# Changing a minibinder against a Gordonia oxidoreductase

The target was a PPOX class F420-dependent oxidoreductase from Gordonia, possibly a single domain of the full protein.

Target sequence: MSEPTLSDPAIRDFLTSGTKTGHLGYTAADGRPLVVPVWFVLDGDRIAFNTGATTAKGRALLRDSRVVMAVDLPEPPFGFVQVQGIARVTDDLDEVRRIATMCGARYMGAERAEEFGARNGVTGELGIWIEPSKVIASLDVTA

The site combined strands bearing nonpolar side chains, neighbouring loops, and helices rich in arginine. A 74-residue minibinder faced it with its first two helices and adjoining loops.

Starting binder: MESLVERFRKLVAEARAYGDSPQYLMMKAFDEALDFDDENLDDEGSDEEIAEAVAAFRELYQEYLEEYEEAQNQ

Backbone model:
Amino acid sequence: MSEPTLSDPAIRDFLTSGTKTGHLGYTAADGRPLVVPVWFVLDGDRIAFNTGATTAKGRALLRDSRVVMAVDLPEPPFGFVQVQGIARVTDDLDEVRRIATMCGARYMGAERAEEFGARNGVTGELGIWIEPSKVIASLDVTA
Amino acid sequence: MESLVERFRKLVAEARAYGDSPQYLMMKAFDEALDFDDENLDDEGSDEEIAEAVAAFRELYQEYLEEYEEAQNQ
């Protein structure tokens, strides 16, 4: 029995199909747990997304790297993946632009990928990777 | 300090300028509401302001959604 990981093709296919958002869990400045949807992609065996450095989310991830992301399919065949992990942050503009461009490609289409990358790959934006520590998955729960 | 409803109006204007999907606009609005909440942690009135702004955003969003759908059907 192998542990679920982000290198598992079925988990990768679930995470990357369609335009499902990731529900990112993080800790607010006052210790409250908060959850928000984000656009995300896979970058190797890590989840990647971008956010502004001065947003509540951006400030929180610089303060506390512990995160969780849940992705579900709320229609048949239903399924979910939860990734627990550590946020790694970059302000390297080439990396930020690369991540933003990949998100643009996924959620806005290949023809608008570079537009989104140029718009969001700028000073003040962060690239975020989630390095997984634990993956829990239940795929195709109705089959 | 800029009110949350004015921040929402700016987000809708930006969405029009770029042709952002309603999904992306909604996500940006959630982020903005959370930024506002985080900026006003000690303000007893901030919850009421957020609720009023969200109610106003509903109208702005419905107008944008109709515009977006019409543009896609042209």
């Amino acid at each position: 029995m192998s542990e679920p990981t982000l290198s598992d093709p079925a988990i990768r296919d679930f995470l990357t199909s369609g335009t499902k958002t990731g529900h990112l869990g993080y800790t607010a400045a006052d210790g409250r747990p908060l959850v928000v949807p984000v656009w995300f992609v896979l970058d190797g065996d890590r989840i990647a997304f971008n956010t502004g450095a001065t947003t509540a989310k951006g400030r929180a991830l610089l303060r506390d790297s512990r995160v969780v992301m849940a992705v579900d399919l709320p229609e048949p065949p239903f399924g979910f993946v939860q990734v627990q992990g550590i946020a790694r942050v970059t302000d390297d503009l080439d990396e930020v632009r690369r991540i933003a461009t990949m998100c643009g490609a996924r959620y806005m289409g290949a023809e608008r990928a570079e537009e989104f990358g140029a718009r969001n790959g700028v000073t003040g934006e962060l690239g975020i990777w989630i390095e997984p520590s634990k993956v829990i998955a239940s795929l195709d729960v109705t089959a | 300090m800029e009110s949350l409803v004015e921040r929402f109006r700016k987000l809708v204007a930006e969405a029009r300028a770029y042709g952002d999907s309603p999904q992306y606009l909604m996500m940006k609005a959630f982020d903005e509401a959370l930024d506002f909440d985080d900026e006003n942690l000690d303000d007893e009135g901030s919850d009421e302001e957020i609720a009023e702004a969200v109610a106003a955003f509903r109208e702005l969003y419905q107008e944008y959604l109709e515009e977006y759908e019409e543009a896609q059907n042209q």

All structures and effects below came from computer prediction, and none was confirmed by experiment. Each step was compared with the parent, the best design up to that point. Changes always refer to binder residues, and target residues are marked as such.

## Step 1: D20E, D35E, D38L and L41I

These changes were predicted to be severely damaging. In the parent, D20 and D38 formed salt bridges with target R119 and R59, D35 hydrogen-bonded to the backbone of target A56, and L41 rested against target D30. The variant had no reliable placement, so its contacts were unknown. Leucine cannot form a salt bridge, which may have contributed.

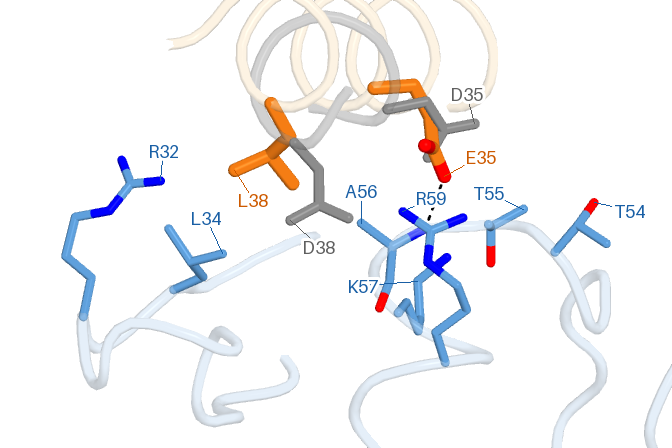
D35E and D38L near target T55, A56 and R59, with old side chains gray, new ones orange and target residues blue. Each close-up shows one of several predicted models, with close polar atoms joined by dashes; the text counts only contacts that most of the models share.

## Step 2: E14N, D20Y, D35K and L41I

This set was predicted to be damaging. N14, in the first helix, lost the salt bridge to target R119. Y20 traded its own bridge for a hydrogen bond to that arginine and packing against target M108. K35 only grazed target T54, A56 and R59, and D38 left target A56, while I41 still met target D30. Removing acids from such a basic site was a plausible cost.

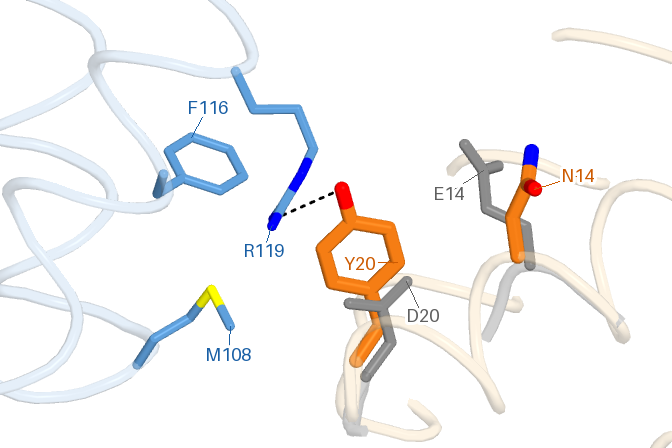
D20Y and E14N with target M108, F116 and R119.

## Step 3: G19D and M27I

The pair was predicted to be advantageous and was carried forward. D19, in the loop after the first helix, kept glycine's backbone hydrogen bond to target R112. In the second helix, I27 packed against target P37 and W39, as methionine had, though without reaching target V38 here. No new contact explained the gain. An acid near arginine or a less flexible hydrophobic side chain might have helped.

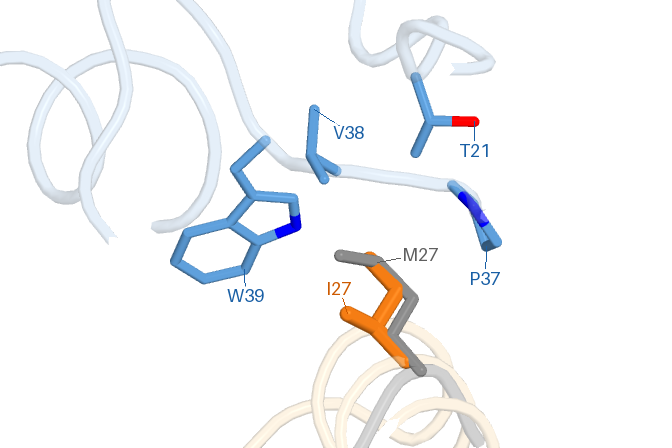
M27I with target T21, P37, V38 and W39.

## Step 4: F30W and D38E

These second-helix changes were also predicted to be advantageous, giving a new parent. W30 covered target V36 and P37 as phenylalanine had, and E38 kept both the packing on target A56 and the salt bridge to target R59. With the partners unchanged, a broader ring or a longer acid may simply have fitted better.

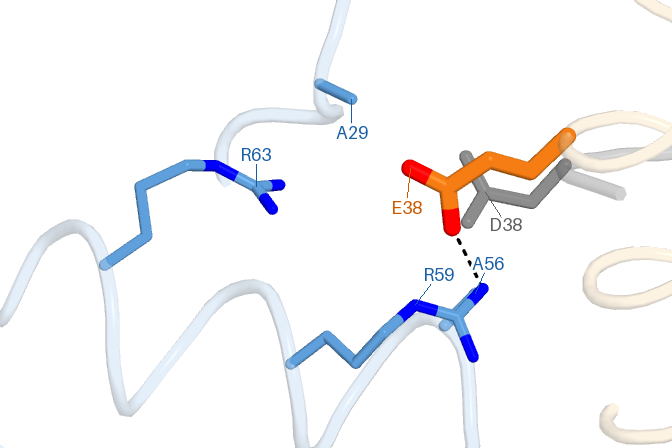
D38E with target A29, A56, R59 and R63.

## Step 5: E38D and L41K

The prediction for this pair was damaging. D38 still touched target A56 but lost the bridge to target R59, and K41 barely reached target D30 despite its opposite charge. Aspartate had made that bridge in the starting design, so its shorter length was at most part of the explanation.

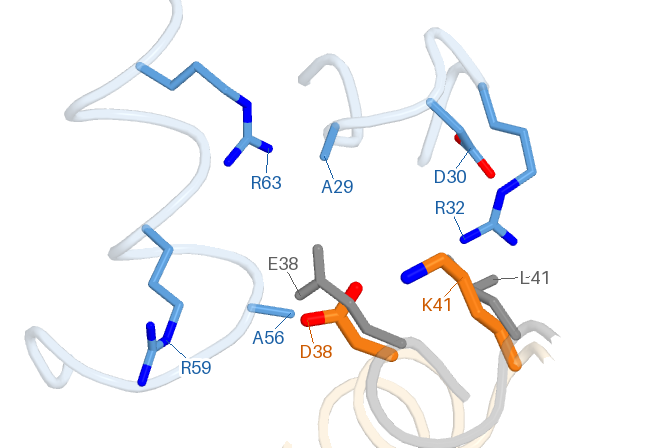
E38D and L41K near target D30, A56 and R59.

## Step 6: D35M and E38M

Introducing these methionines was predicted to be severely damaging. M35 still lay against target T55 but lost the hydrogen bond to the target A56 backbone. M38 gave up the bridge to target R59 and only brushed its surroundings. Binder L34 and L41 also lost their packing, suggesting that the polar contacts had helped seat this end of the helix.

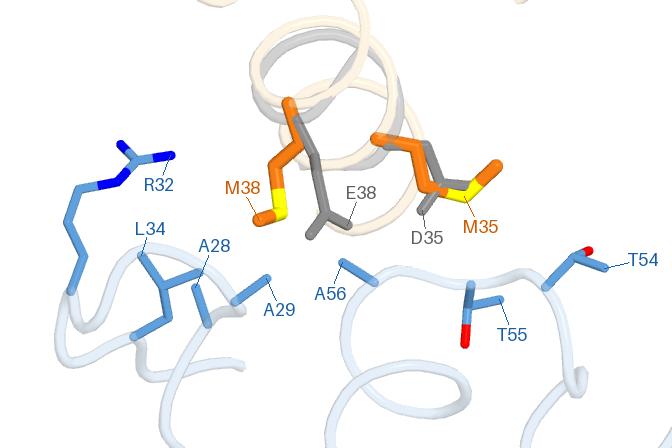
E38M and D35M near target A28, R32, L34, T55 and A56.

## Step 7: Y24Q and L34Q

The two glutamines were predicted to be severely damaging. Q24, early in the second helix, still touched target W39 and F116 but lacked the tyrosine's hydrogen bond to target N120. Q34 shifted from target V36 to target L34. Both changes put a polar amide against nonpolar surface, probably a poor substitute for a ring or a leucine.

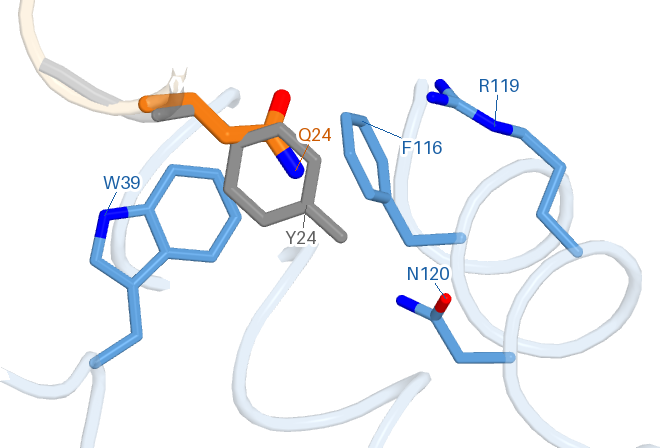
Y24Q with target W39, F116, R119 and N120.

## Step 8: Y18W and D31E

This combination was predicted to be damaging. At the end of the first helix, W18 kept the backbone hydrogen bond to target R112 and the packing on target R119, and also reached target E115. E31 preserved the salt bridge to target K57 and added packing on target T55. The contacts did not explain the loss, since touching more of the target brought no benefit.

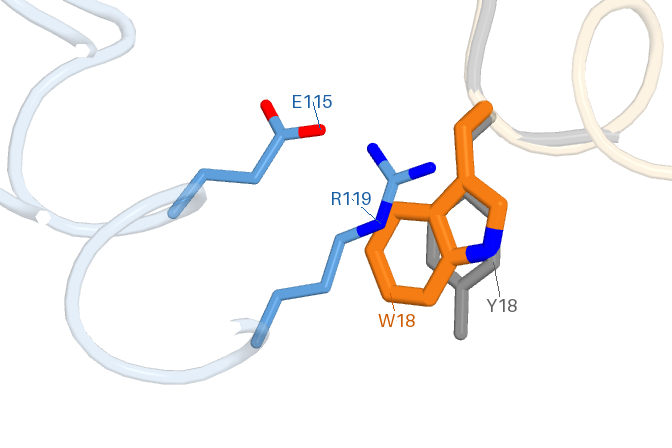
Y18W with target E115 and R119.

## Step 9: M26Q, D35N, E44P and S46V

Together these were predicted to be advantageous, and all four entered the parent. N35 packed on target T55 and hydrogen-bonded to the target A56 backbone just as aspartate had, so that contact needed no charge. Positions 26, 44 and 46, in the second helix, the following loop and the third helix, had no consistent target contact before or after. They may have acted through the binder's own fold, but the source of the gain remained unclear.

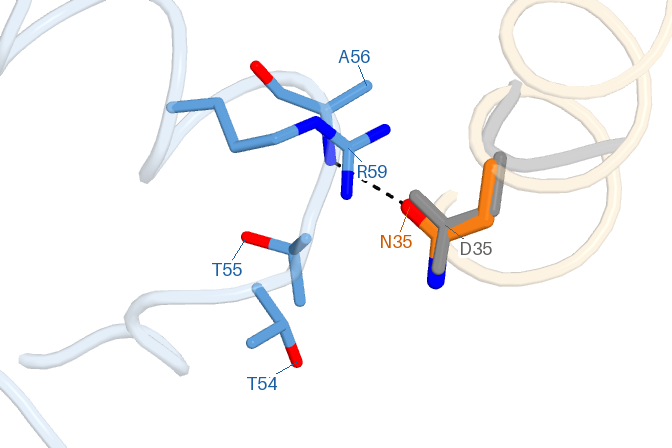
D35N with target T54, T55, A56 and R59.

## Step 10: Y18H and W30S

These smaller side chains were predicted to be damaging. H18 retained tyrosine's contacts with target R112 and R119, but S30 hardly touched target V36 and P37. Further along, E38 lost the packing and backbone hydrogen bond it made with target A29 in the parent, and L41 left target D30. Removing the large ring probably loosened this stretch.

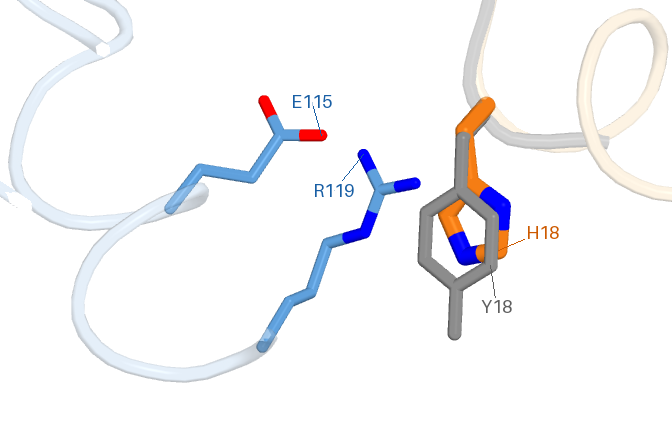
Y18H with target E115 and R119.

## Step 11: E14D, Y18K, I27Q and L34F

This group was predicted to be severely damaging. D14 lost what had become a faint contact with target R119. K18 kept tyrosine's contacts but brought a positive charge close to that arginine. Q27 lay on target P37, V38 and W39, as isoleucine did in this parent, placing an amide on nonpolar surface. F34 touched target L34 as well as target V36, while W30 lost the latter. Repulsion, buried polarity and crowding were all possible causes.

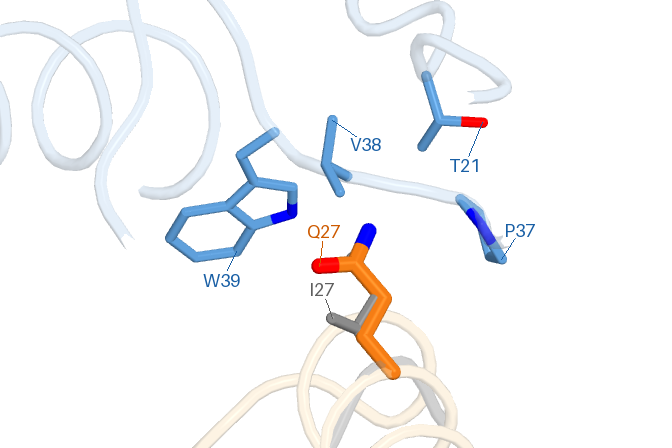
I27Q with target T21, P37, V38 and W39.

## Step 12: D19E, Y24F, L34W and L41V

Here too the changes were predicted to be severely damaging, and the binder could not be placed with confidence. Phenylalanine lacked the hydroxyl that Y24 offered to target N120. The other changes resized side chains near target R112, V36 and D30, and no single cause could be identified.

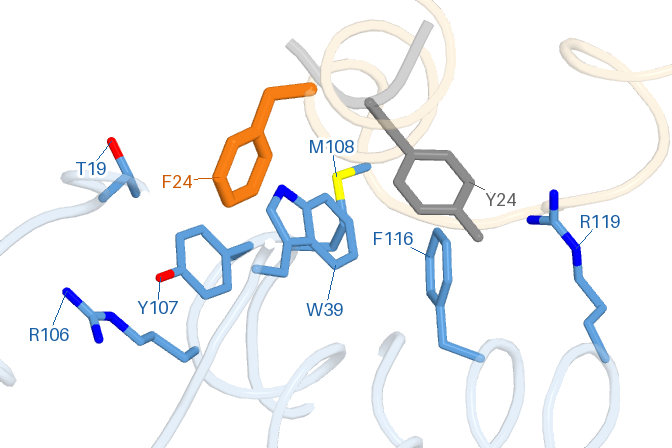
Y24F near target W39, Y107 and F116, with the variant laid onto the parent's pose.

## Step 13: D19G and N35S

The pair was predicted to be severely damaging. G19 and S35 kept the hydrogen bonds involving target R112 and A56, but serine no longer packed on target T55. Elsewhere, S21 left target M108 and Y24 lost its bond to target N120. D20 moved away from the like charge of target E115, evidently without compensating. The spread of these losses suggested a shift in how the binder sat.

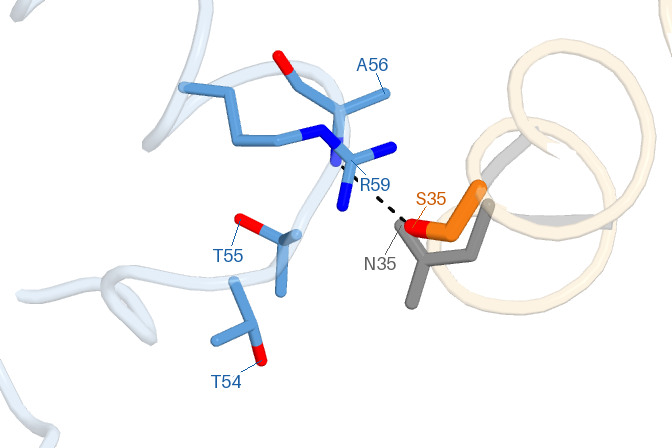
N35S with target T54, T55, A56 and R59.

## Step 14: Y18R and L34G

These changes were predicted to be damaging. R18 preserved the backbone bond to target R112 and the packing on target R119, but set two positive charges side by side. G34 lost target V36 and only skimmed target A56. Glycine also tends to destabilize helices, so either change could have been responsible.

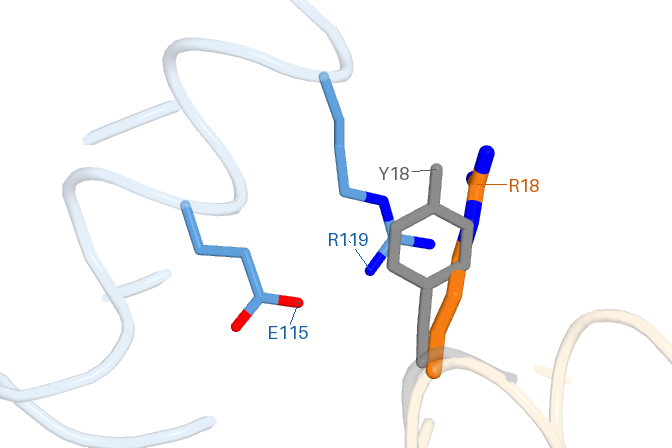
Y18R with target E115 and R119.

## Step 15: D19W and L41K

This pair of loop changes was predicted to be severely damaging, leaving no dependable pose. A bulky ring replaced the small acid near target R112, and lysine replaced the leucine against target D30. L41K had also featured in the milder loss of step 5, so it could have shared the blame.

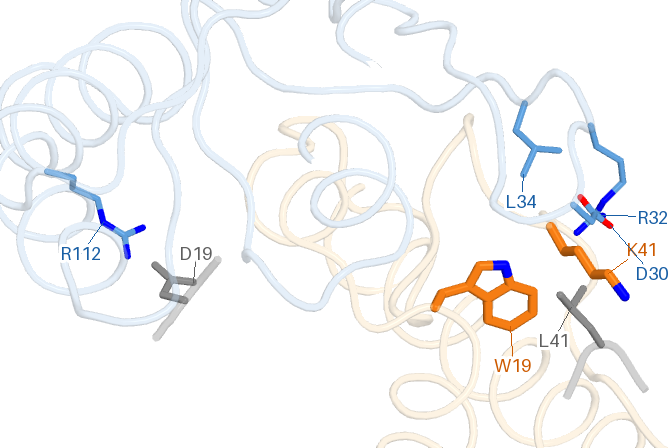
L41K and D19W near target D30, R32 and R112, with the variant laid onto the parent's pose.

## Step 16: D19K and D37E

The outcome was again predicted to be severely damaging, with the binder's position uncertain. Lysine reversed the charge near target R112, which could have caused repulsion. E37 lengthened the second-helix acid that had formed a salt bridge with target R32, and whether that bridge survived was unknown.

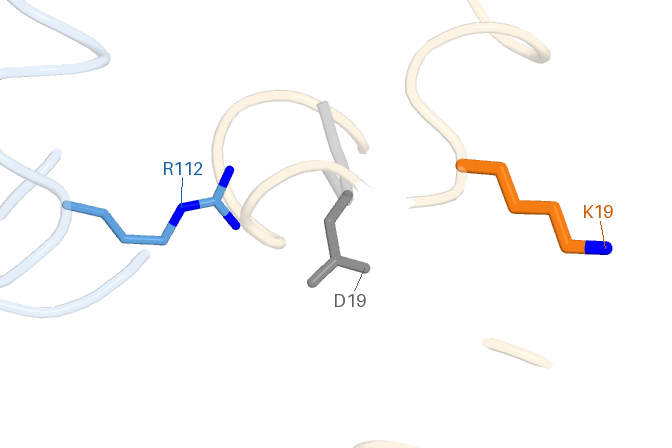
D19K beside target R112, with the variant laid onto the parent's pose.

## Step 17: D19Q and W30Y

Though chemically modest, these changes were predicted to be severely damaging and gave no trustworthy placement. Glutamine removed the charge near target R112, and tyrosine offered a smaller ring to target V36 and P37. The similar phenylalanine had supported a pose earlier, which cast some suspicion on Q19 without isolating it.

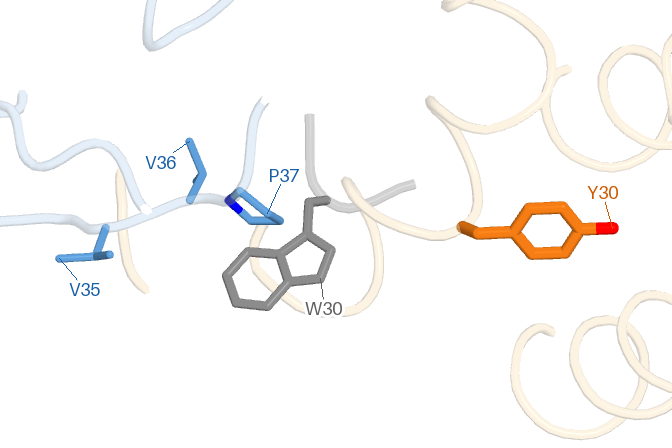
W30Y with target V35, V36 and P37, with the variant laid onto the parent's pose.

## Step 18: Y24F, W30V, L34Q and N35D

This set was predicted to be severely damaging. F24 stayed against target W39 and F116 but lost the bond to target N120. V30 kept target V36 but lost target P37, and Q34 made only glancing contacts. D35 matched asparagine's contacts. Q23 gained packing on target W39, while S21 and E38 left target M108 and A29. Thinner hydrophobic coverage of the strands was a likely contributor.

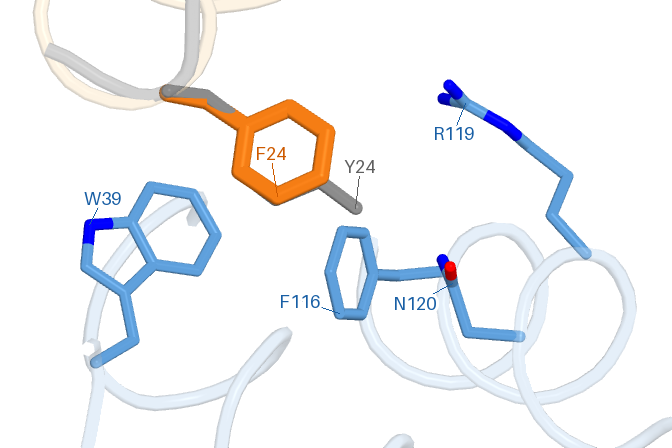
Y24F with target W39, F116, R119 and N120.

## Step 19: S21F and I27L

These changes were predicted to be damaging. In the loop, F21 packed on target M108 as serine had, while L27 kept target P37 and W39 but lost target V38. E14 regained its bridge to target R119, but Q23 lost its hydrogen bond to the target T19 backbone and its packing on target T21. Either new shape may have displaced the start of the second helix.

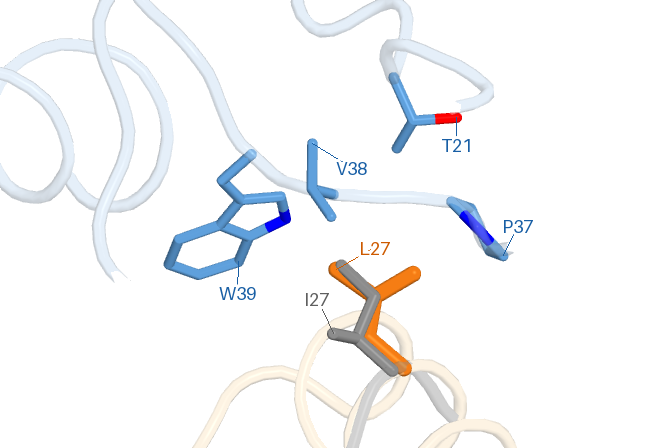
I27L with target T21, P37, V38 and W39.

## The best design

The design from step 9 remained the best. It carried G19D, M26Q, M27I, F30W, D35N, D38E, E44P and S46V, and its confidently modelled interface was predicted to be far better than the starting one.

Final binder: MESLVERFRKLVAEARAYDDSPQYLQIKAWDEALNFDEENLDDPGVDEEIAEAVAAFRELYQEYLEEYEEAQNQ

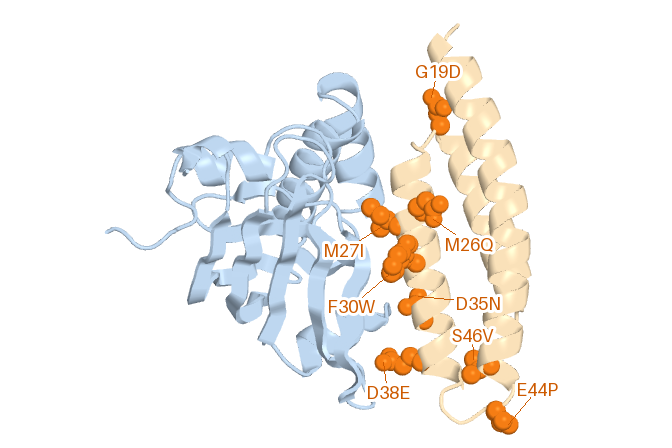
The final complex, with the target pale blue, the binder pale orange and side chains that differ from the start as orange spheres.

## What this target wants from a binder

Because changes always came in groups, preferences at single positions remained inferences. The predictions favored a hydrophobic face on the second helix: Y24 against target W39 and F116 with its hydroxyl toward target N120, I27 over target P37 to W39, a large ring at 30 over target V36 and P37, and L34 on target V36.

Around that face they favored acids at 20, 31, 37 and 38, paired with target R119, K57, R32 and R59. Q23 and N35 supplied hydrogen bonds to the target backbone, and L41 packed against target D30. Near target R112, they favored tyrosine at 18 and aspartate at 19, although both bonded through the backbone. Every variant that replaced D19 was predicted to be much worse.

The predictions disfavored variants with positive charge at 18 or 19, polar or very small side chains on the hydrophobic face, or nonpolar replacements for the acid at 38.